Mutating an antibody Fv against bovine STARD5

The target is StAR-related lipid transfer protein 5 (STARD5) from Bos taurus: MDLATAAQVSEAVAEKMLQYRRDKSGWKICREGNGVSVSWRPSVEFPGNLYKGEGIVNGTPEQVWDCVKPLAGTLRAQWDENVNSFEIIESLTDTLLFSRTTTPSAVMKLISPRDFVDLILVRTYEDGTISSNAANVEHPSCPPNPAYVRGFNHPCGCFCEPLPGEPNKTSLVTFFQTDLSGYLPQSVVDSFFPRSMAGFYANLEKAVKKFFG

The starting Fv, numbered sequentially along each chain: VH: QVQLQESGPGLVRPSQTLSLTCTVSGYSISSGYSWSWVRQPPGRGLEWIGYIYYSGSTTYNPSLKSRVTMLRDTSKNQFSLRLSSVTAADTAVYYCARLEVTLRGTVYFDYWGQGSLVTVSS VL: DIQMTQSPSSLSASVGDRVTITCRASQDISSYLNWYQQKPGKAPKLLIYYASSLQSGVPSRFSGSGSGTDFTFTISSLQPEDIATYYCQQSYSTPYTFGQGTKVEIK

Here is the predicted structure of the unmutated complex.
Amino acid sequence: MDLATAAQVSEAVAEKMLQYRRDKSGWKICREGNGVSVSWRPSVEFPGNLYKGEGIVNGTPEQVWDCVKPLAGTLRAQWDENVNSFEIIESLTDTLLFSRTTTPSAVMKLISPRDFVDLILVRTYEDGTISSNAANVEHPSCPPNPAYVRGFNHPCGCFCEPLPGEPNKTSLVTFFQTDLSGYLPQSVVDSFFPRSMAGFYANLEKAVKKFFG
Amino acid sequence: QVQLQESGPGLVRPSQTLSLTCTVSGYSISSGYSWSWVRQPPGRGLEWIGYIYYSGSTTYNPSLKSRVTMLRDTSKNQFSLRLSSVTAADTAVYYCARLEVTLRGTVYFDYWGQGSLVTVSS
Amino acid sequence: DIQMTQSPSSLSASVGDRVTITCRASQDISSYLNWYQQKPGKAPKLLIYYASSLQSGVPSRFSGSGSGTDFTFTISSLQPEDIATYYCQQSYSTPYTFGQGTKVEIK
């Protein structure tokens, strides 16, 4: 996929992410505590849920971004228990790239390892917000691998937002709508994502302290 | 309902510039999508010429890039094609078309104009 | 540029016959292939996108399959209104390129 085609696809994904960020209606809280809120609504992309995580992270926007960015030099795989590996397959620009992410087994091995092939766009905004915007794509260098179940990310990512007057704190809003594929009980899926999202924020807080504190 | 309509001269002399305009109704060309030109020589296949993105940037087929300019007039909801230094090989039906982009990473031409035959002849 | 080769260039079949058209890409394009129908004097019409996804309003007798370099378009039971030229088109990379077309006629 060339730059012109990938730019159009990734811009469409980024606009959808921005719509999710701005839409205040239809969300149901499913987990709340320790300064973190996880909400859900039915996905319009597939028969599953769109999840939103909201939390304040003790760290500068730059420090938090270095921990979560889906770019070269990310710290993500060093601390995120749901990311076994993150590989850049092809970079079209410094902010537009193809990646392969692998996950470990989860829920007492009920969820076997997945891999995900995504097109990723990073945007910056005038207020200093940085967003990541990802969605599933095929890439000839990443055919299905029998060691993994190929997952499917519908538009997902995060908004890493400065807080006015609080330079050492960051608002991180995450969106997640993933088809894990395979034959999984819906109750397992519905309990896994909210727990994993809450754990993501807790582990991120520790990671920011570890790498920058 | 989105509609596209080509307009312009049906006859152009060799070495001159071919100019066509696509008028769009039912959607603002500055609000989304890519707005494309595709041509078809008589009795032959389709060739993509290029598009103008809703933000104004352009992408052209490399085989035509040196001779092609696309512009838009957002106040009239129109986009245009200029093809310089034409020859008989540029005789074709010229279509304007909207390029749809899906969240699943696919692109395709969903709305087309009726086509306008442009003949290059002395 | 990615070259798209269709086969056959033309065919004749009876109403009710199964019709198959193939398209080969000069490189791996994953599933980024579309199929269009063009009736005489008309603009092309999208039938199938992403190799196998049927566009809204398109009859279920049309189908597509394949990935990588080899793709197949099928009409399960040819109808009189299916007389047209059919084009594959890759949407993997610019310049977007079309096959040369396959003309389908009724015997």

All structures and effects here are computed predictions, and none has been confirmed by experiment.

Heavy Thr106→Val + light Tyr50→Arg is predicted to be neutral, so the starting design remains the incumbent. Heavy position 106 has no stable target contact with either side chain. Light Tyr50 rests against target Glu138, and arginine replaces that packing with a salt bridge. The charges match, but the pairing may only repay the packing given up.

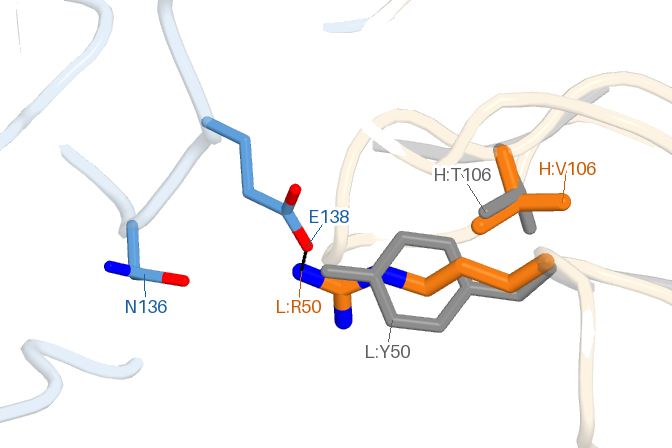
Light Tyr50→Arg + heavy Thr106→Val with target Asn136 and Glu138, showing old side chains in gray, new ones in orange and target residues in blue. Here and below, any dashes link polar atoms that lie close in one sampled model; the discussion ignores those that don't recur across predictions.

Heavy Leu103→Met + light Tyr50→Arg scores level with the incumbent and is set aside. Methionine covers the same target residues as leucine, Ala12, Val13, Lys16 and Pro155, consistent with a largely nonpolar patch accepting either. Light Arg50 has no steady partner this time, so its salt bridge appears unreliable.

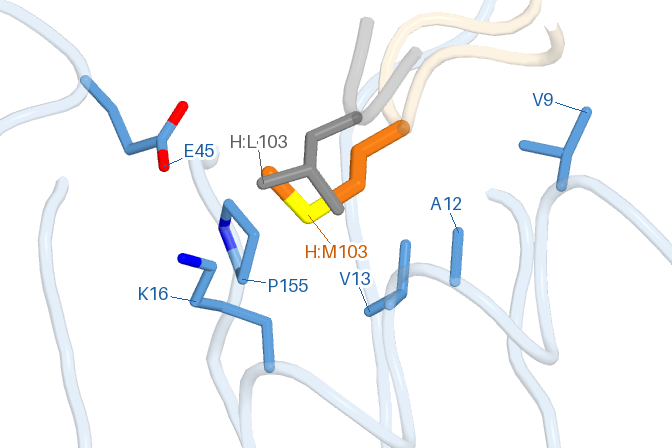
Heavy Leu103→Met with target Ala12, Val13, Lys16 and Pro155.

With light Tyr50→Arg + light Tyr96→Trp, the modelled interface deteriorates sharply, and neither mutation is kept. Light Arg50 pairs with target Glu138. Light Trp96 hydrogen bonds to target Thr5, as tyrosine does, and adds packing there, but heavy Tyr51 loses its hydrogen bond to target Gln8. Since the arginine appears in two neutral variants, tryptophan is the likelier cause, perhaps because its larger ring disturbs the neighboring contacts.

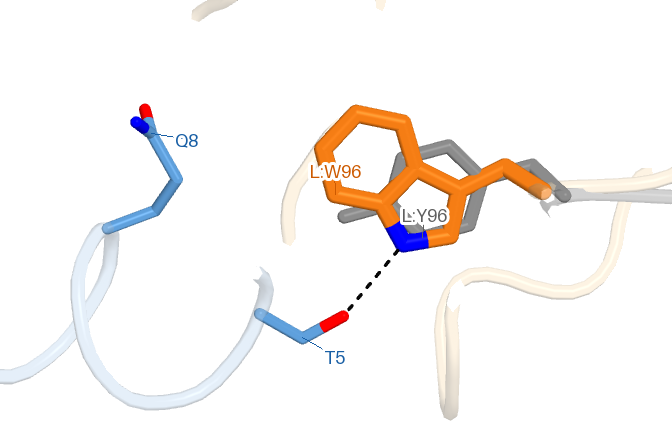
Light Tyr96→Trp with target Thr5 and Gln8.

The variant heavy Thr102→Pro + heavy Arg104→Tyr + light Tyr50→Arg is expected to be a stronger binder and becomes the incumbent. Heavy Arg104 hydrogen bonds to the backbone of target Glu45. Tyrosine instead lies against target Ala135, Asn136, Phe152, His154 and Pro155, and hydrogen bonds to that histidine. Heavy Pro102 and light Arg50 make no lasting contact. An aromatic ring with a polar tip suits this mixed surface and plausibly explains the gain, although the mutation is not tested alone.

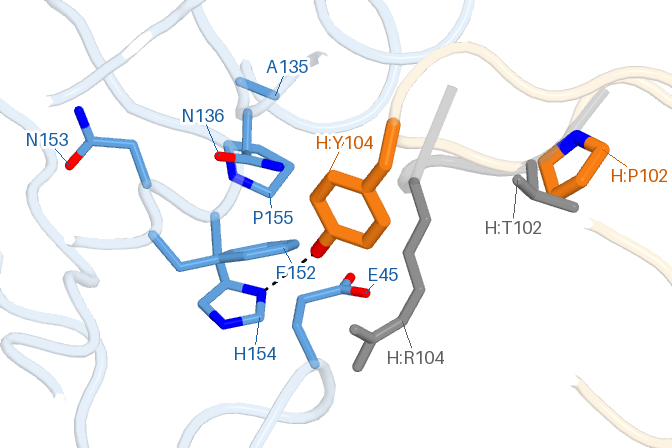
Heavy Arg104→Tyr + heavy Thr102→Pro with target Glu45, Phe152, His154 and Pro155.

Heavy Pro102→Thr + heavy Gly105→Ala leaves the modelled interface about as good as before, and the incumbent stands. The restored threonine grazes target Val9. Heavy Gly105 only brushes target Met1, Val9, Asn136 and Val137, whereas alanine settles against Val9. Meanwhile heavy Tyr104 loses its packing against target Asn136, so small gains and losses may cancel.

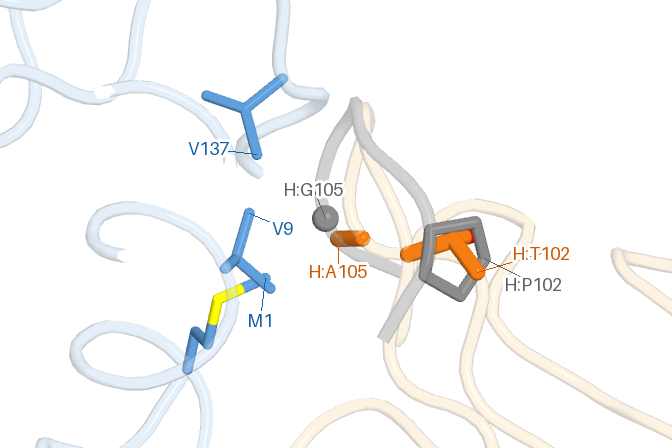
Heavy Gly105→Ala + heavy Pro102→Thr with target Met1, Val9 and Val137.

Heavy Leu103→Lys + heavy Tyr104→Asn + light Tyr96→His is predicted to impair binding severely and is discarded. The Fv cannot be placed reliably on the target, so the new contacts are unknown. The mutations put a charge at the patch around target Val13, remove the ring beside target Phe152 and shorten the partner of target Thr5. Any of these could contribute.

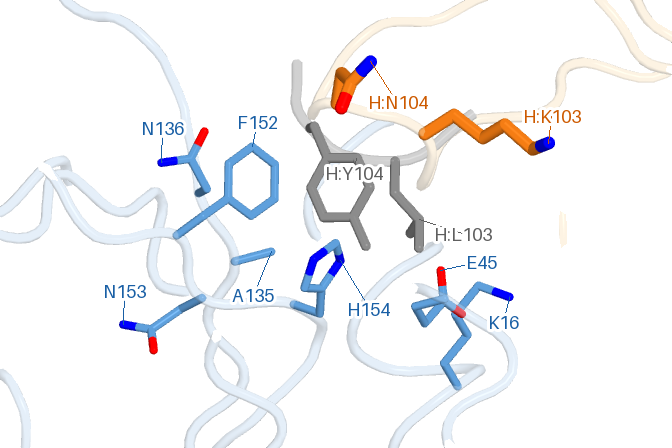
Heavy Tyr104→Asn + heavy Leu103→Lys with target Lys16, Glu45, Phe152 and His154.

Heavy Ser55→Arg + heavy Glu100→Gln + heavy Pro102→Val + light Gln55→Glu scores slightly above the incumbent, and all four mutations carry forward. Only heavy Arg55 gains a steady contact, reaching target Glu11 in a salt bridge where serine has no partner. It also sits near the like charge of target Arg123, and heavy Leu103 slips off target Ala12. These costs may limit the gain, which cannot be assigned to one mutation.

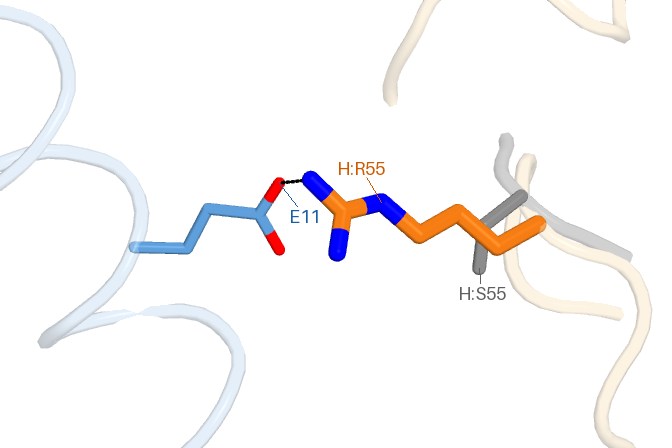
Heavy Ser55→Arg with target Glu11.

Heavy Leu103→Trp is predicted to be deleterious, so leucine stays. In the incumbent, leucine touches target Val13 and Pro155. Tryptophan keeps both, adds target Ala12, Lys16 and Glu45, and hydrogen bonds to the glutamate. Heavy Val107 also meets target Thr5, and light Arg50 pairs with target Glu138. These added contacts do not explain the loss, though the bulky ring may be awkward to accommodate.

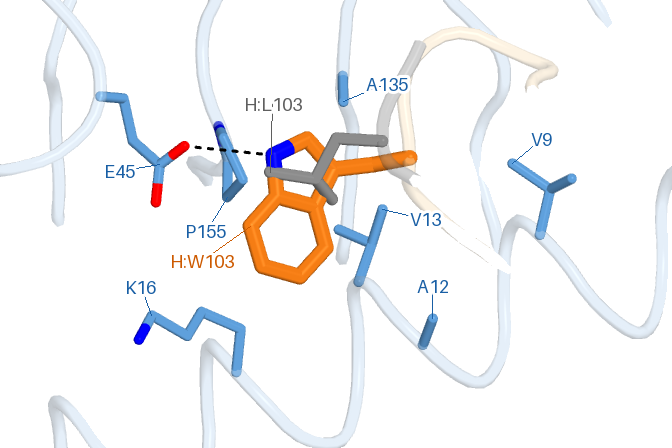
Heavy Leu103→Trp with target Ala12, Val13, Lys16, Glu45 and Pro155.

The variant heavy Leu99→Arg + light Tyr92→Arg is expected to be a much weaker binder and is dropped. No trustworthy arrangement of the complex emerges. In the incumbent, heavy Leu99 skims target Gln8, while light Tyr92 lies against target Met1 and Pro140 and hydrogen bonds to the methionine's backbone. Losing that ring could be costly, as could fitting two positive charges into the interface.

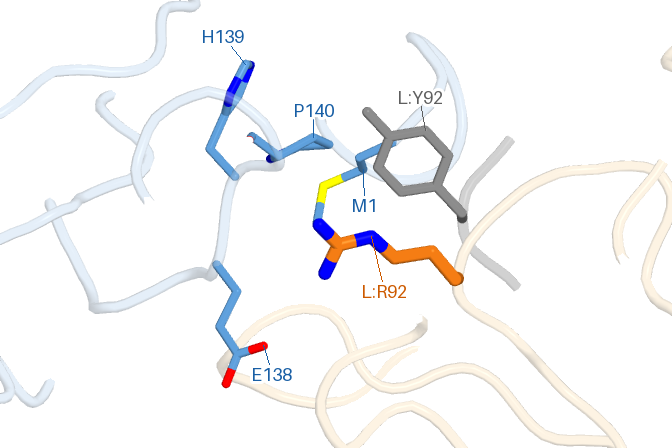
Light Tyr92→Arg with target Met1, Glu138, His139 and Pro140.

Heavy Val102→Thr + light Ser91→Thr is predicted to improve binding, giving a new incumbent. Heavy Thr102, the starting residue again, brushes target Val9 and Ala12, where valine has no steady contact. Light position 91 only grazes target Thr5 before and after. Elsewhere, heavy Leu103 regains target Ala12 and light Arg50 bridges to target Glu138, while heavy Val101 leaves target Val9. The benefit may therefore be indirect, arising from small shifts in the loops.

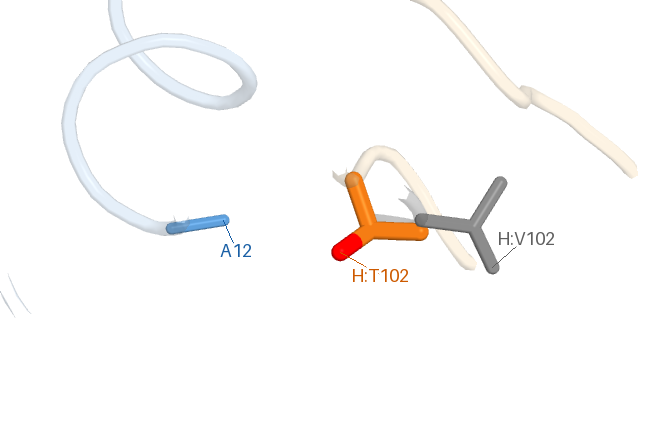
Heavy Val102→Thr with target Ala12.

Light Ser30→Ile + light Tyr92→Ile + light Tyr96→Asn scores below the incumbent and is not kept. Light Ile30 extends serine's contact with target Glu138 to His139 and Pro140. However, light Ile92 holds target Met1 only through a bond between backbones, without tyrosine's packing, and light Asn96 loses the hydrogen bond to target Thr5. Packing also disappears between heavy Tyr51 and target Gln8 and between light Asp28 and target Pro140, as does the backbone bond from light Ser31 to target Glu138. The two tyrosines may help seat the wider interface.

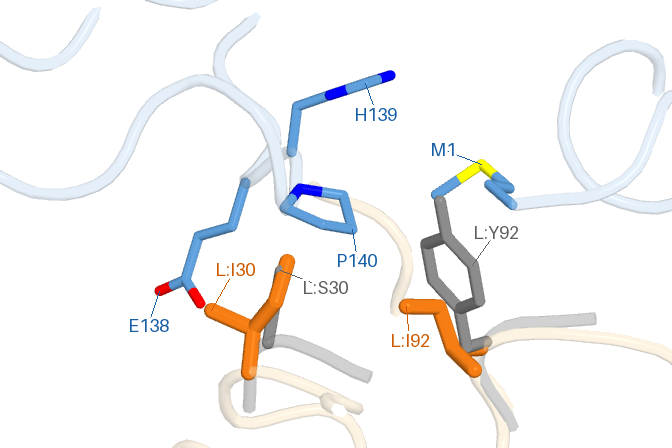
Light Tyr92→Ile + light Ser30→Ile with target Met1, Glu138, His139 and Pro140.

For heavy Gln100→Thr + heavy Leu103→Tyr, predicted binding is essentially unchanged, and the incumbent holds. Heavy position 100 has no stable contact either way. Tyrosine retains leucine's contacts with target Ala12, Val13 and Pro155 and adds Lys16 and Glu45. Heavy Thr59 and Val101 pick up target Ala4 and Val9, respectively. Again, wider coverage from heavy position 103 brings no evident advantage.

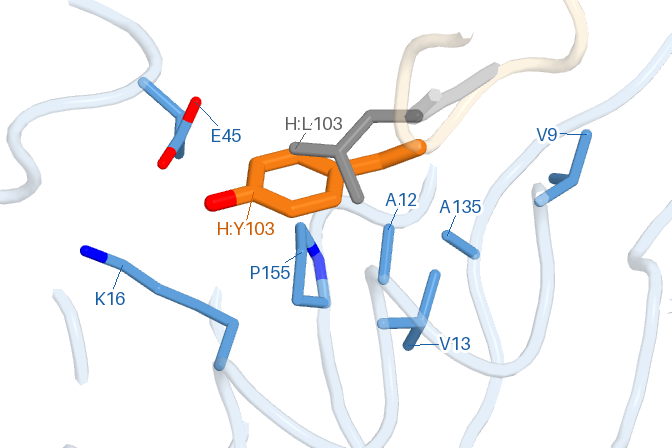
Heavy Leu103→Tyr with target Ala12, Val13, Lys16, Glu45 and Pro155.

Light Ser93→His is predicted to be neutral, and serine is retained. Serine hydrogen bonds to both the backbone and side chain of target Asp2, whereas histidine simply leans against it. The salt bridges from heavy Arg55 to target Glu11 and from light Arg50 to target Glu138 also vanish, along with packing between heavy Tyr51 and target Gln8. The contacts leave it unclear why these losses are tolerated.

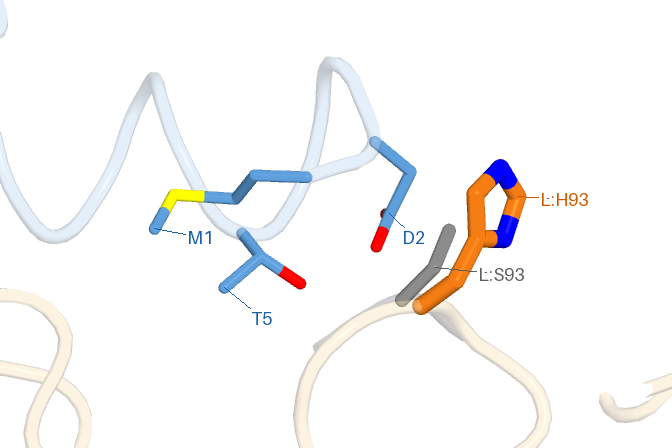
Light Ser93→His with target Met1, Asp2 and Thr5.

Heavy Gln100→Arg + light Arg24→Gln scores about the same as the incumbent and is not adopted. Neither position engages the target steadily before or after, which fits the outcome. Elsewhere, heavy Thr59 and Val101 gain packing against target Ala4 and Val9, respectively, while light Ser93 loses its packing against target Asp2.

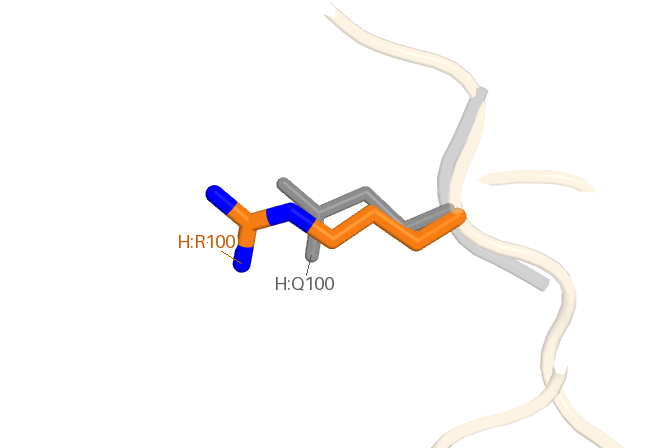
Heavy Gln100→Arg, with no target residue near enough to draw.

The best design is the incumbent established by heavy Val102→Thr + light Ser91→Thr. Its net changes are heavy Ser55→Arg + Glu100→Gln + Arg104→Tyr and light Tyr50→Arg + Gln55→Glu + Ser91→Thr. It scores far above the start, and its interface is predicted with confidence.

Its sequence: VH: QVQLQESGPGLVRPSQTLSLTCTVSGYSISSGYSWSWVRQPPGRGLEWIGYIYYRGSTTYNPSLKSRVTMLRDTSKNQFSLRLSSVTAADTAVYYCARLQVTLYGTVYFDYWGQGSLVTVSS VL: DIQMTQSPSSLSASVGDRVTITCRASQDISSYLNWYQQKPGKAPKLLIYRASSLESGVPSRFSGSGSGTDFTFTISSLQPEDIATYYCQQTYSTPYTFGQGTKVEIK

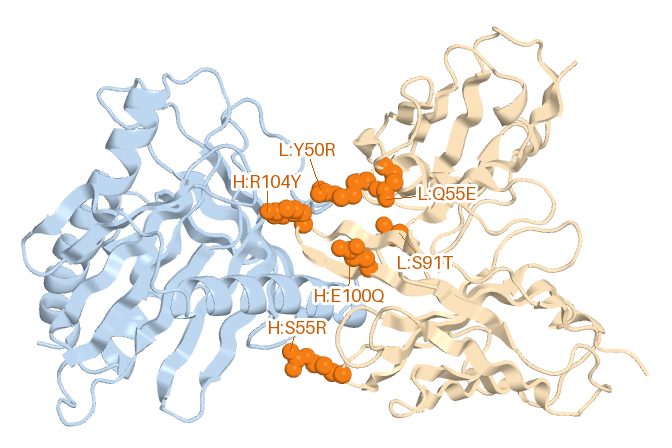
The final complex, with the target in pale blue, the Fv in pale orange and side chains that differ from the start as orange spheres.

Against STARD5, the predictions favor tyrosine at heavy 104 for the surface around target Phe152, His154 and Pro155, next to a moderately sized hydrophobic residue at heavy 103 for target Ala12 and Val13. Leucine suffices there, and methionine and tyrosine appear tolerated. They also favor keeping light Tyr92 against target Met1 and Pro140 and light Tyr96 bonded to target Thr5. Every variant that replaces either fares worse, though always alongside other mutations.

Hydrogen bonds from residues that are never varied support this core: heavy Ser34 and Tyr51 to target Gln8, light Thr94 to target Asp2, and light Ser31 and Tyr32 to target Glu138. In the final model, heavy Arg55 complements target Glu11 and Glu15 and light Arg50 complements target Glu138, but salt bridges come and go and seem secondary. Threonines at heavy 102 and light 91 are favored as a pair despite little direct contact.

The predictions argue against tryptophan at heavy 103 and probably at light 96, and against combinations that put positive charge in place of the side chains at heavy 99, heavy 103 or light 92. Extra contacts alone are a poor guide to better predicted binding.